Designing a nanobody against a putative NTP pyrophosphohydrolase from Azospirillum

The target is a putative NTP pyrophosphohydrolase from Azospirillum, or possibly one domain of it: MPPILTSRRLVYANSKWRAYADDLRGDGTTVDGYLVVEPMHAGPDMVTGVAVLGETDGRFALLHNHRHPLGQRSWEMVKGFIDAGENPADAARRELTEETGLACDPEDLVPLGSFTPEGATMAARGLLFLARRCRPSGRPDTAAAISGTVPDGSGPDEIEIGLGATTLFDLETVERMAGNSEIEDAATLIGIYRALAWLKRECRETTPNTSS

The starting binder is a 125-residue nanobody: QVQLQESGGGLVQAGGSLRLSCAASGRTSSIYYIGWFRKAPGKEREFVAAINLSGGTTYYADSVKGRFAFSRDNAKNTVYLQMNSLKPEDTAVYYCVATTFGPINPASEIWYLYWGQGTQVTVSS

The two are predicted to dock like this:
Amino acid sequence: MPPILTSRRLVYANSKWRAYADDLRGDGTTVDGYLVVEPMHAGPDMVTGVAVLGETDGRFALLHNHRHPLGQRSWEMVKGFIDAGENPADAARRELTEETGLACDPEDLVPLGSFTPEGATMAARGLLFLARRCRPSGRPDTAAAISGTVPDGSGPDEIEIGLGATTLFDLETVERMAGNSEIEDAATLIGIYRALAWLKRECRETTPNTSS
Amino acid sequence: QVQLQESGGGLVQAGGSLRLSCAASGRTSSIYYIGWFRKAPGKEREFVAAINLSGGTTYYADSVKGRFAFSRDNAKNTVYLQMNSLKPEDTAVYYCVATTFGPINPASEIWYLYWGQGTQVTVSS
């Protein structure tokens, strides 16, 4: 039988997050102070955020974010919270532009499904998207510069720019980075592998099977 | 990606019937659920019905159970919503919706990315 919540205490909050200590009771079992973390603003079905993989000319946009808890940089998709009253597709396109300066048409946004960032502690779901055929947004006052050069096939990635810097990687490079743990962020890995599966299906559907 | 086209709306007297159609085009093989939401003047948009195209499971809002029923034509990627015993409170713009992944709650609009333009249903008393 699932445990029953008997007490919830707010133990921390800031502008983005709340943390609770929950007391739970089951048949003969006691849990005191189970940690639950949630975003400050609730969403339907706990859907509170989006993550977006931008694509242009067969290349994929990643950010080299500094992550304080890890003490290191992390290659990641664009991520952000859904604003009050905003639908997830609009949030995805807004966050993509704000963080990378890229834009895609609404018809080029591909939903890749949901994920839970950490179901043992976090009361949140995210929705994943692939944004195809991205172009510069053309809005100078929102420009997050695309800086750094995508390798021409020989050099390492040379991005020195802090949070908000975007690097474009070709498909083979993204697959290698995902497979060898250069990318460790869970949402980003899920997004990459779901995007690759979607692209593979698209290729089959647009290239007739000669033997079937 | 996926485009949805509704048809079959119109004016009907209370107690009458209509059949709505939703034809999907584009990347239709990726569609997992198709459903309907409706918007009446002065009210928030509300769930009407949904169907899981893989297993055929259907979901209905309590206000329409027993009166509305799905059928489908898989060859045409079209679902139909048979609406019987219509009431004036069923008056609304009906939107066909679709998702390409499994919603945790089929009745929650946050799970549906694809929306048609809507078809008006008017039930006169």

Residues are numbered sequentially along each chain, with no antibody numbering scheme. Every structure and outcome here is a computed prediction, and none comes from an experiment.

The site has three parts. A target loop carrying P44, D45 and V47 meets the binder's CDR3 at S108, I110 and W111. A stretch of target sheet, including P111, R125, L127 and F129, lies against CDR3 residues F101, I104, L113 and Y114. A target helix presents W198, R201, E202 and E205 to R27 in CDR1. Each mutant is built on the baseline, the best design so far, and compared with it.

1. S30F/S108N scores above the starting design. In CDR1, S30 has no steady contact, whereas F30 lays its ring against the target's W198 and R201, and the neighboring S29 backbone gains a hydrogen bond to R201. In CDR3, N108 keeps the serine's hydrogen bond to the target's D45 and adds packing on P44 and D45. Either mutation could supply the gain, and both enter the baseline.

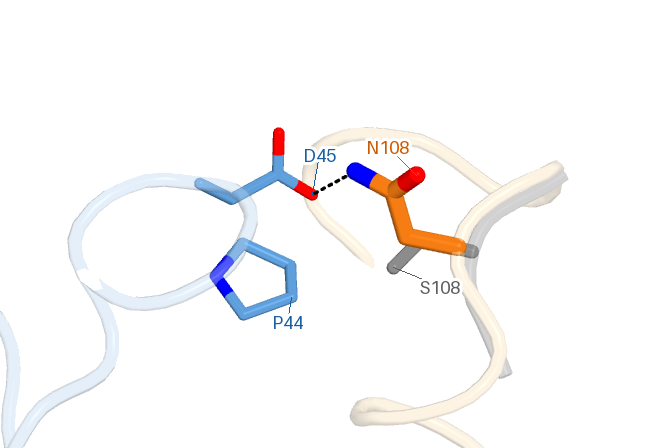
S108N beside the target's P44 and D45, with the old side chain in gray, the new one in orange and target residues in blue. These views use one predicted model apiece and draw its polar contacts as dashes; a bond that most other predictions lack is treated as absent in the text.

2. R27G/S29Y/F30N/N108Y is predicted to weaken binding. G27 and N30 let go of the target helix, and Y29 trades the serine's hydrogen bonds to R201 and E205 for packing on the target's V110, P111 and W198. Y108 packs on the target loop without the hydrogen bond to D45. The looser hold on the helix is a plausible cause, though the mutations cannot be separated. The baseline stays.

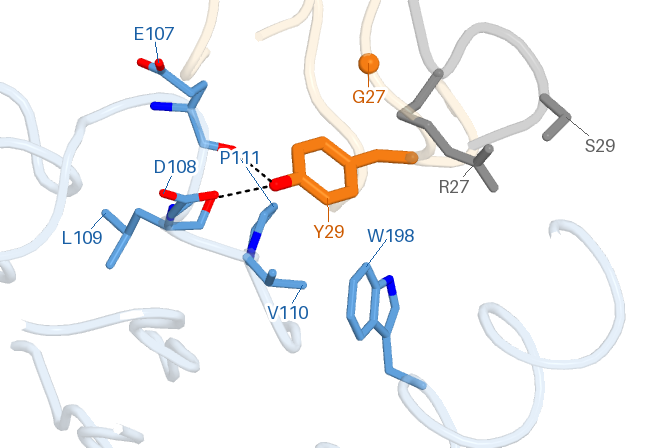
S29Y and R27G near target residues E107 to P111 and W198, with the old binder laid onto the new pose.

3. N105K scores far below the baseline and is dropped. N105, in CDR3, only grazes the target's D45, and a lysine near that acid might seem attractive. Yet the mutant has no reliably predicted pose. So faint a contact does not explain the loss; perhaps the asparagine helps shape CDR3.

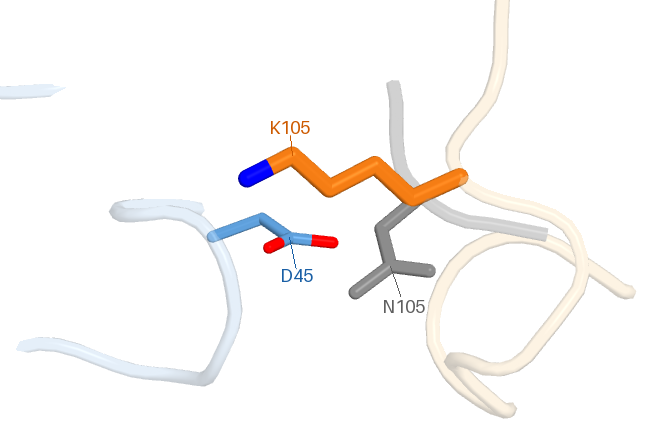
N105K and the target's D45.

4. L113F is predicted to stabilize the complex. The CDR3 leucine rests on P111 and F129 in the target sheet. Phenylalanine keeps both and also reaches P88 and L127, which suggests that a broad, flat ring covers this nonpolar patch more fully. F113 joins the baseline.

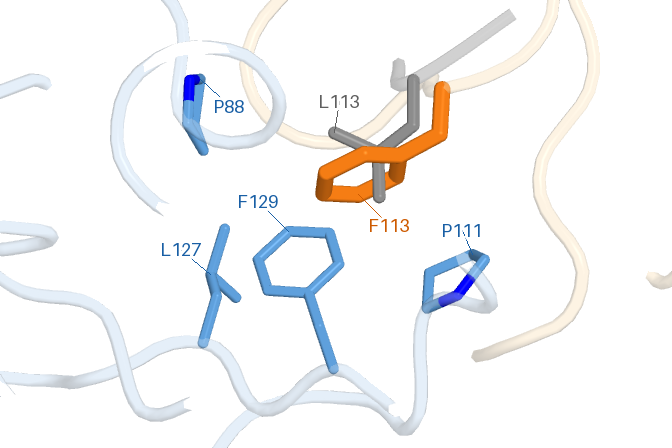
L113F among the target's P88, P111, L127 and F129.

5. With I104R/N108E, predicted binding weakens. I104 packs on the target's D45 and R125; arginine retains only R125 and brings a positive charge close to it. E108 stays on the target's P44 but loses the hydrogen bond to D45, itself an acid. Each mutation seems to put a charge where the target already has the same one, and neither is kept.

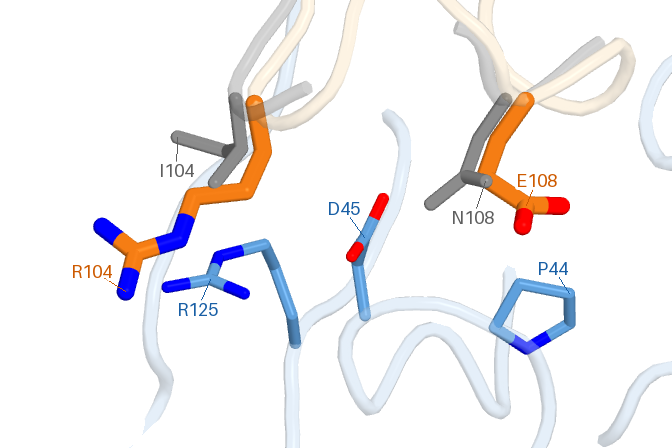
I104R and N108E with the target's P44, D45 and R125.

6. R27Y/I110W/W111L/F113V is predicted to destabilize the complex greatly. The original residues supply a salt bridge to the target's E202, a hydrogen bond to D45, and packing across its loop and sheet. With all of them replaced, the model cannot place the binder with confidence. No single mutation can be blamed, and the baseline is unchanged.

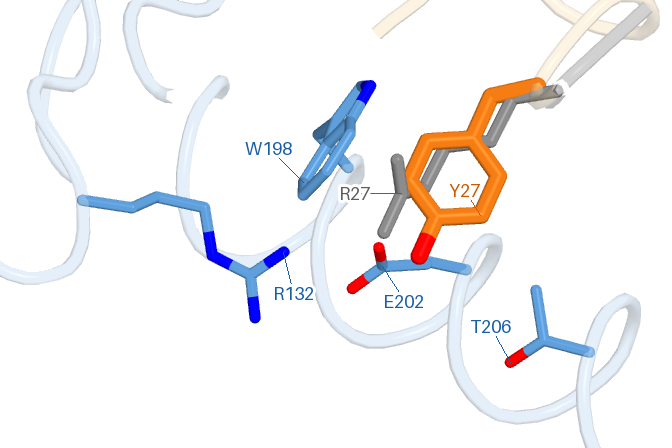
R27Y near the target's R132, W198, E202 and T206, with the mutant laid onto the earlier design's pose.

7. R27K scores above the baseline. Like arginine, lysine packs on the target's W198 and E202 and forms a salt bridge with E202, but it no longer sits close to the positive R132. Relief of that repulsion may be the benefit. The binder's F113 also shifts, leaving the target's P88 and L127 for A89 and L109. K27 is carried forward.

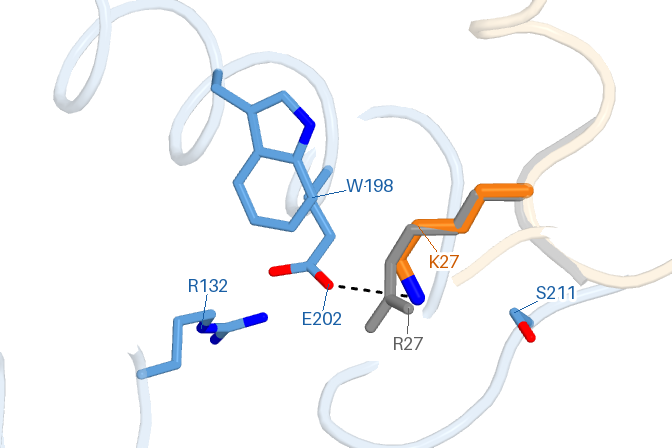
R27K with the target's R132, W198, E202 and S211.

8. The reversion F113L is predicted to weaken binding. Leucine holds on to the target's P111 and F129 but loses A89 and L109. This agrees with mutant 4: in both backgrounds the ring covers more of the patch and fares better. F113 remains.

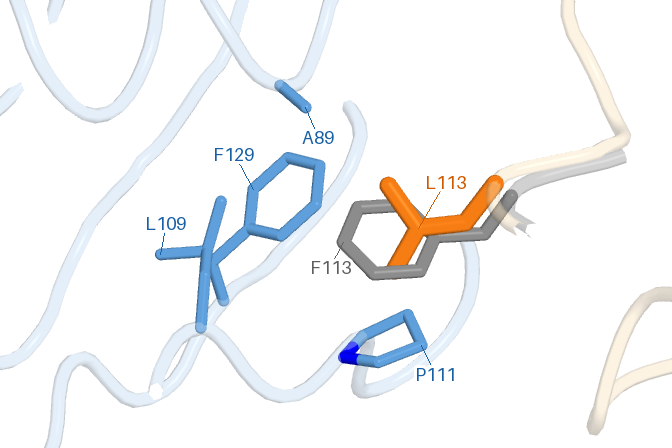
F113L against the target's A89, L109, P111 and F129.

9. K27A/I110L falls below the baseline in score. Alanine is too short and uncharged to keep the lysine's packing on the target helix or its salt bridge to E202. In CDR3, L110 still touches the target's P44 and V47 but loses P88. Both losses could matter, and the pair is discarded.

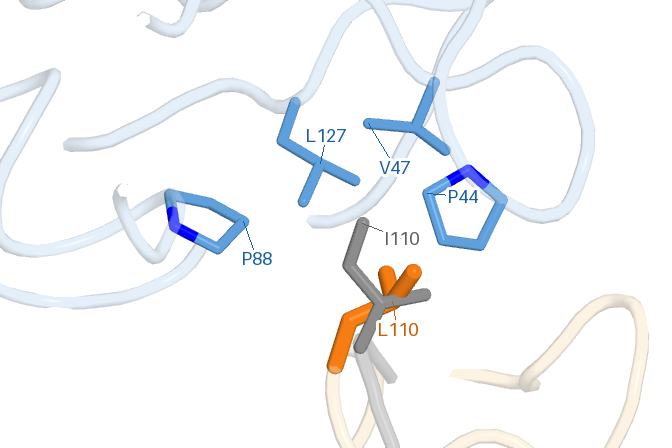
I110L with the target's P44, V47, P88 and L127.

10. For G26K/N105G, the prediction is much weaker binding. Position 26 in CDR1 has no steady contact before or after, but its neighbor K27 loses its hold on the target's W198 and E202, salt bridge included. G105 gains a backbone hydrogen bond to the target's D45. Replacing glycine 26 may distort CDR1, or losing N105 may unsettle CDR3, as suspected in mutant 3. The baseline stands.

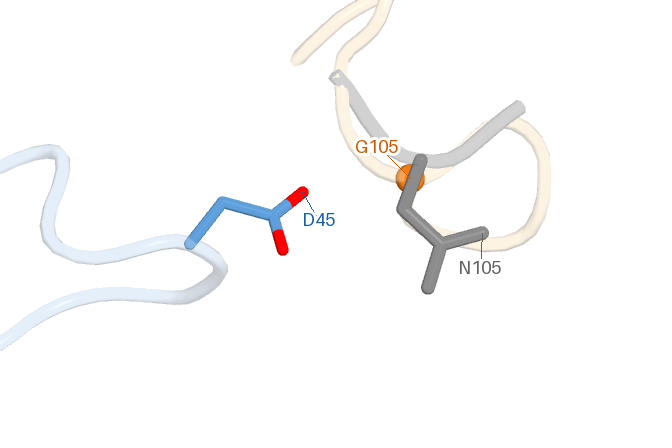
N105G next to the target's D45.

11. F113Y scores far below the baseline. Tyrosine keeps the ring's packing on the target's A89, L109, P111 and F129, and even adds hydrogen bonds to the backbone of P106 and L109. These contacts do not account for the result. One possibility is that fitting a hydroxyl into this nonpolar patch costs more than the new bonds return. Phenylalanine stays.

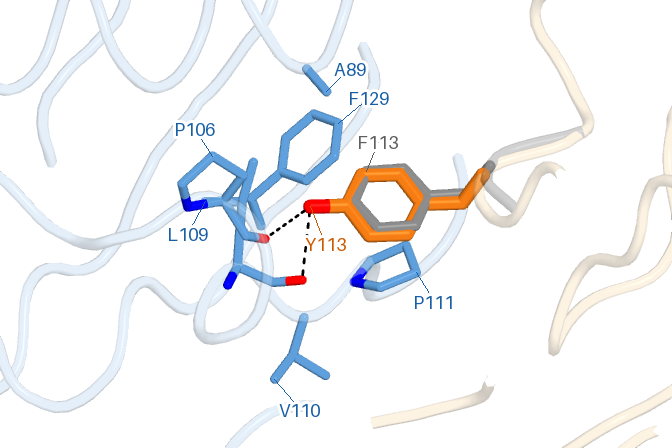
F113Y with the target's A89, P106, L109, V110, P111 and F129.

12. I104P/N108Y/I110V/W111Y is predicted to strengthen binding. P104 keeps the target's R125 but leaves D45, while Y108 packs on P44 and D45 in place of the asparagine's hydrogen bond. The binder's smaller V110 still reaches the target's P44, V47 and P88. Y111 preserves the hydrogen bond to D45 and the packing on D45, V47 and L127, giving up S114 and R125.

The contacts show no obvious gain, so a stiffer or better-fitting CDR3 is only a guess. All four mutations enter the baseline, including N108Y, which was also part of the lower-scoring mutant 2.

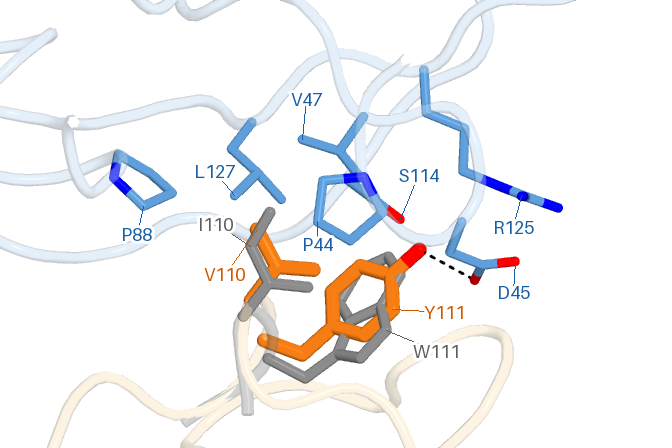
W111Y and I110V among the target's P44, D45, V47, P88, S114, R125 and L127.

13. G55E/Y111W is predicted to destabilize the complex. Position 55, in CDR2, makes no steady contact as either residue. Tryptophan regains the target's S114 and R125 and keeps the hydrogen bond to D45, so lost contacts are not the explanation. Tyrosine may simply fit better, or CDR2 may need its glycine. Neither mutation is adopted.

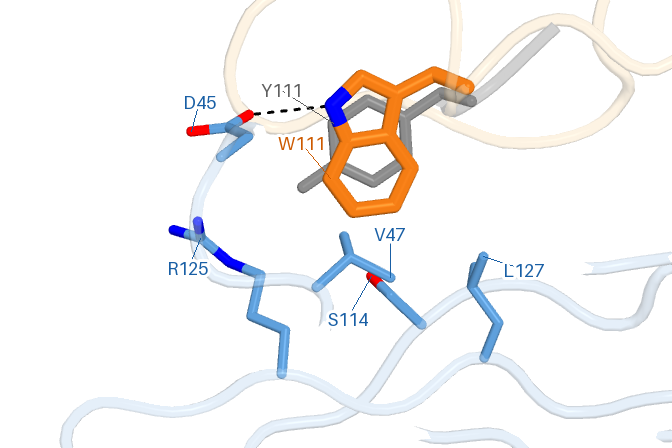
Y111W with the target's D45, V47, S114, R125 and L127.

14. Y111S/F113W ends up scoring far below the baseline. Serine removes the ring that lies on the target's D45, V47 and L127, while tryptophan adds bulk at the patch around the target's P111 and F129. No dependable pose emerges, so a gap at one site and crowding at the other remain conjectures. The baseline is retained.

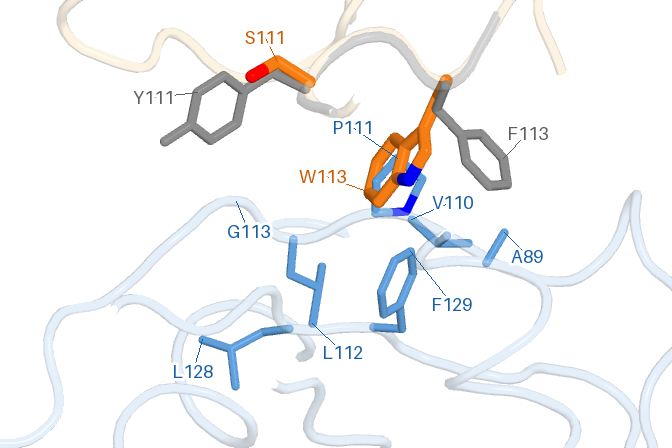
F113W and Y111S near the target's A89, V110 to G113, L128 and F129, with the mutant laid onto the earlier design's pose.

15. Y108H/Y111F lowers the predicted stability of the complex. H108 gains a hydrogen bond to the target's D45 but leaves P44, as does the binder's V110. F111 keeps the tyrosine's packing and adds the target's R125, but without a hydroxyl it cannot hydrogen-bond to D45. Moving that bond to position 108 apparently does not make up for these losses, and both tyrosines stay.

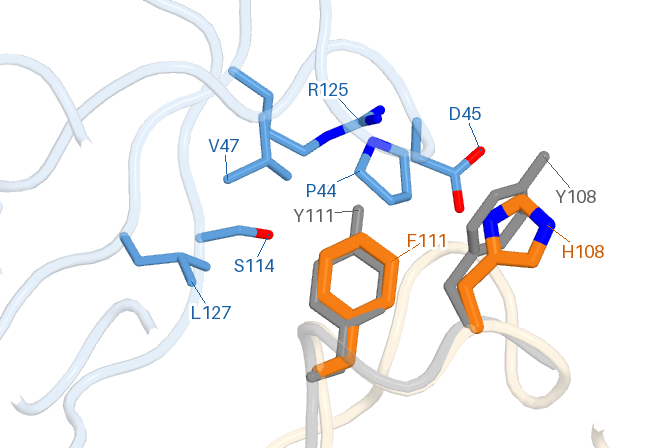
Y111F and Y108H with the target's P44, D45, V47, S114, R125 and L127.

16. P104I/Y108S, which restores two starting residues, scores below the baseline. Isoleucine packs on the target's R125 just as proline does, but serine only brushes P44 and D45, where tyrosine packs against them. That lost cover is the visible difference, although proline's rigidity may also count. The baseline holds.

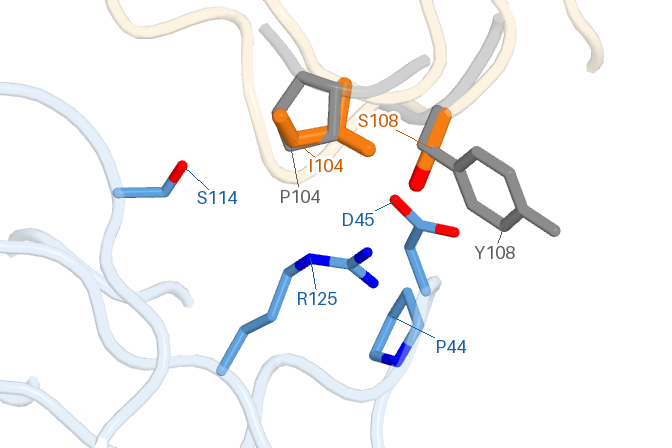
P104I and Y108S beside the target's P44, D45, S114 and R125.

17. Y111E is predicted to weaken binding sharply. Tyrosine hydrogen-bonds to the target's D45 and packs on V47 and L127; with glutamate, no credible pose is found. The likely reason is that it removes both ring and hydrogen-bond donor while setting a negative charge beside D45. Y111 is kept.

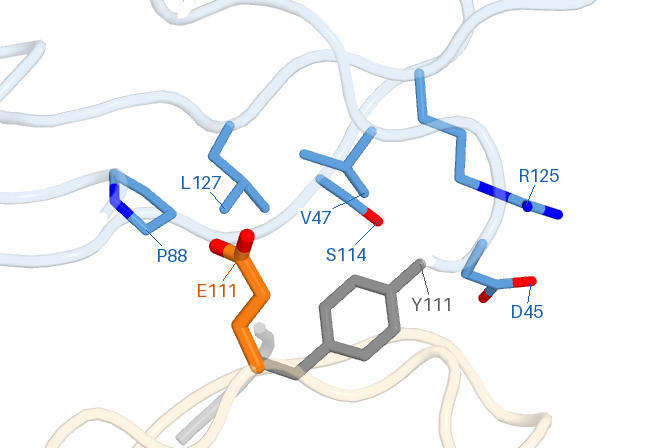
Y111E near the target's D45, V47, P88, S114, R125 and L127, with the mutant laid onto the earlier design's pose.

The best design overall is mutant 12, which differs from the start by R27K/S30F/I104P/S108Y/I110V/W111Y/L113F. It scores far above the starting nanobody, and its interface is predicted with confidence.

Its sequence is: QVQLQESGGGLVQAGGSLRLSCAASGKTSFIYYIGWFRKAPGKEREFVAAINLSGGTTYYADSVKGRFAFSRDNAKNTVYLQMNSLKPEDTAVYYCVATTFGPPNPAYEVYYFYWGQGTQVTVSS

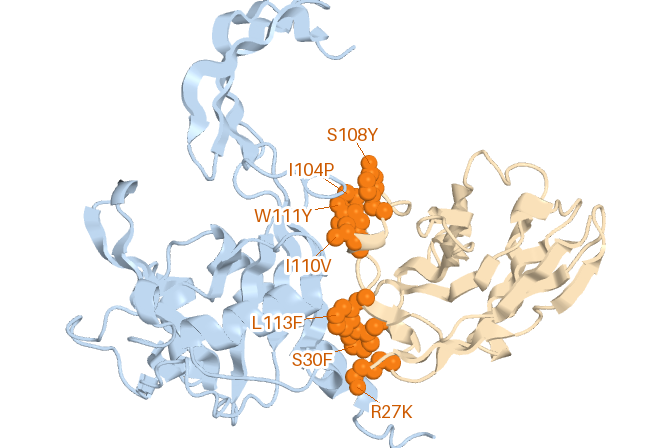
The whole final complex, with the target in pale blue, the binder in pale orange and the side chains that differ from the start as orange spheres.

What, then, does this target want from a binder? On its sheet, the predictions favor phenylalanine at binder position 113, covering the nonpolar patch around the target's P111 and F129, with the binder's F101 and Y114 packing nearby. On its helix, they favor lysine at binder position 27, paired with E202 and clear of R132. The binder's S29 adds hydrogen bonds there and F30 packs on W198, though neither is tested alone.

At the target loop, the predictions favor a ring at binder position 111 that can also donate a hydrogen bond to D45. The best combination has tyrosine there, with another tyrosine at 108, a compact valine at 110 and an uncharged proline at 104, and the credit belongs to that group as a whole.

The clearest things to avoid in the binder are glutamate at 111, lysine in place of N105, and tyrosine or leucine at 113. Mutants with several changes also argue against shortening residue 27, replacing G26, or placing like charges beside the target's D45 and R125. Extra contacts alone are a poor guide, since F113Y adds hydrogen bonds and is still predicted to bind far more weakly.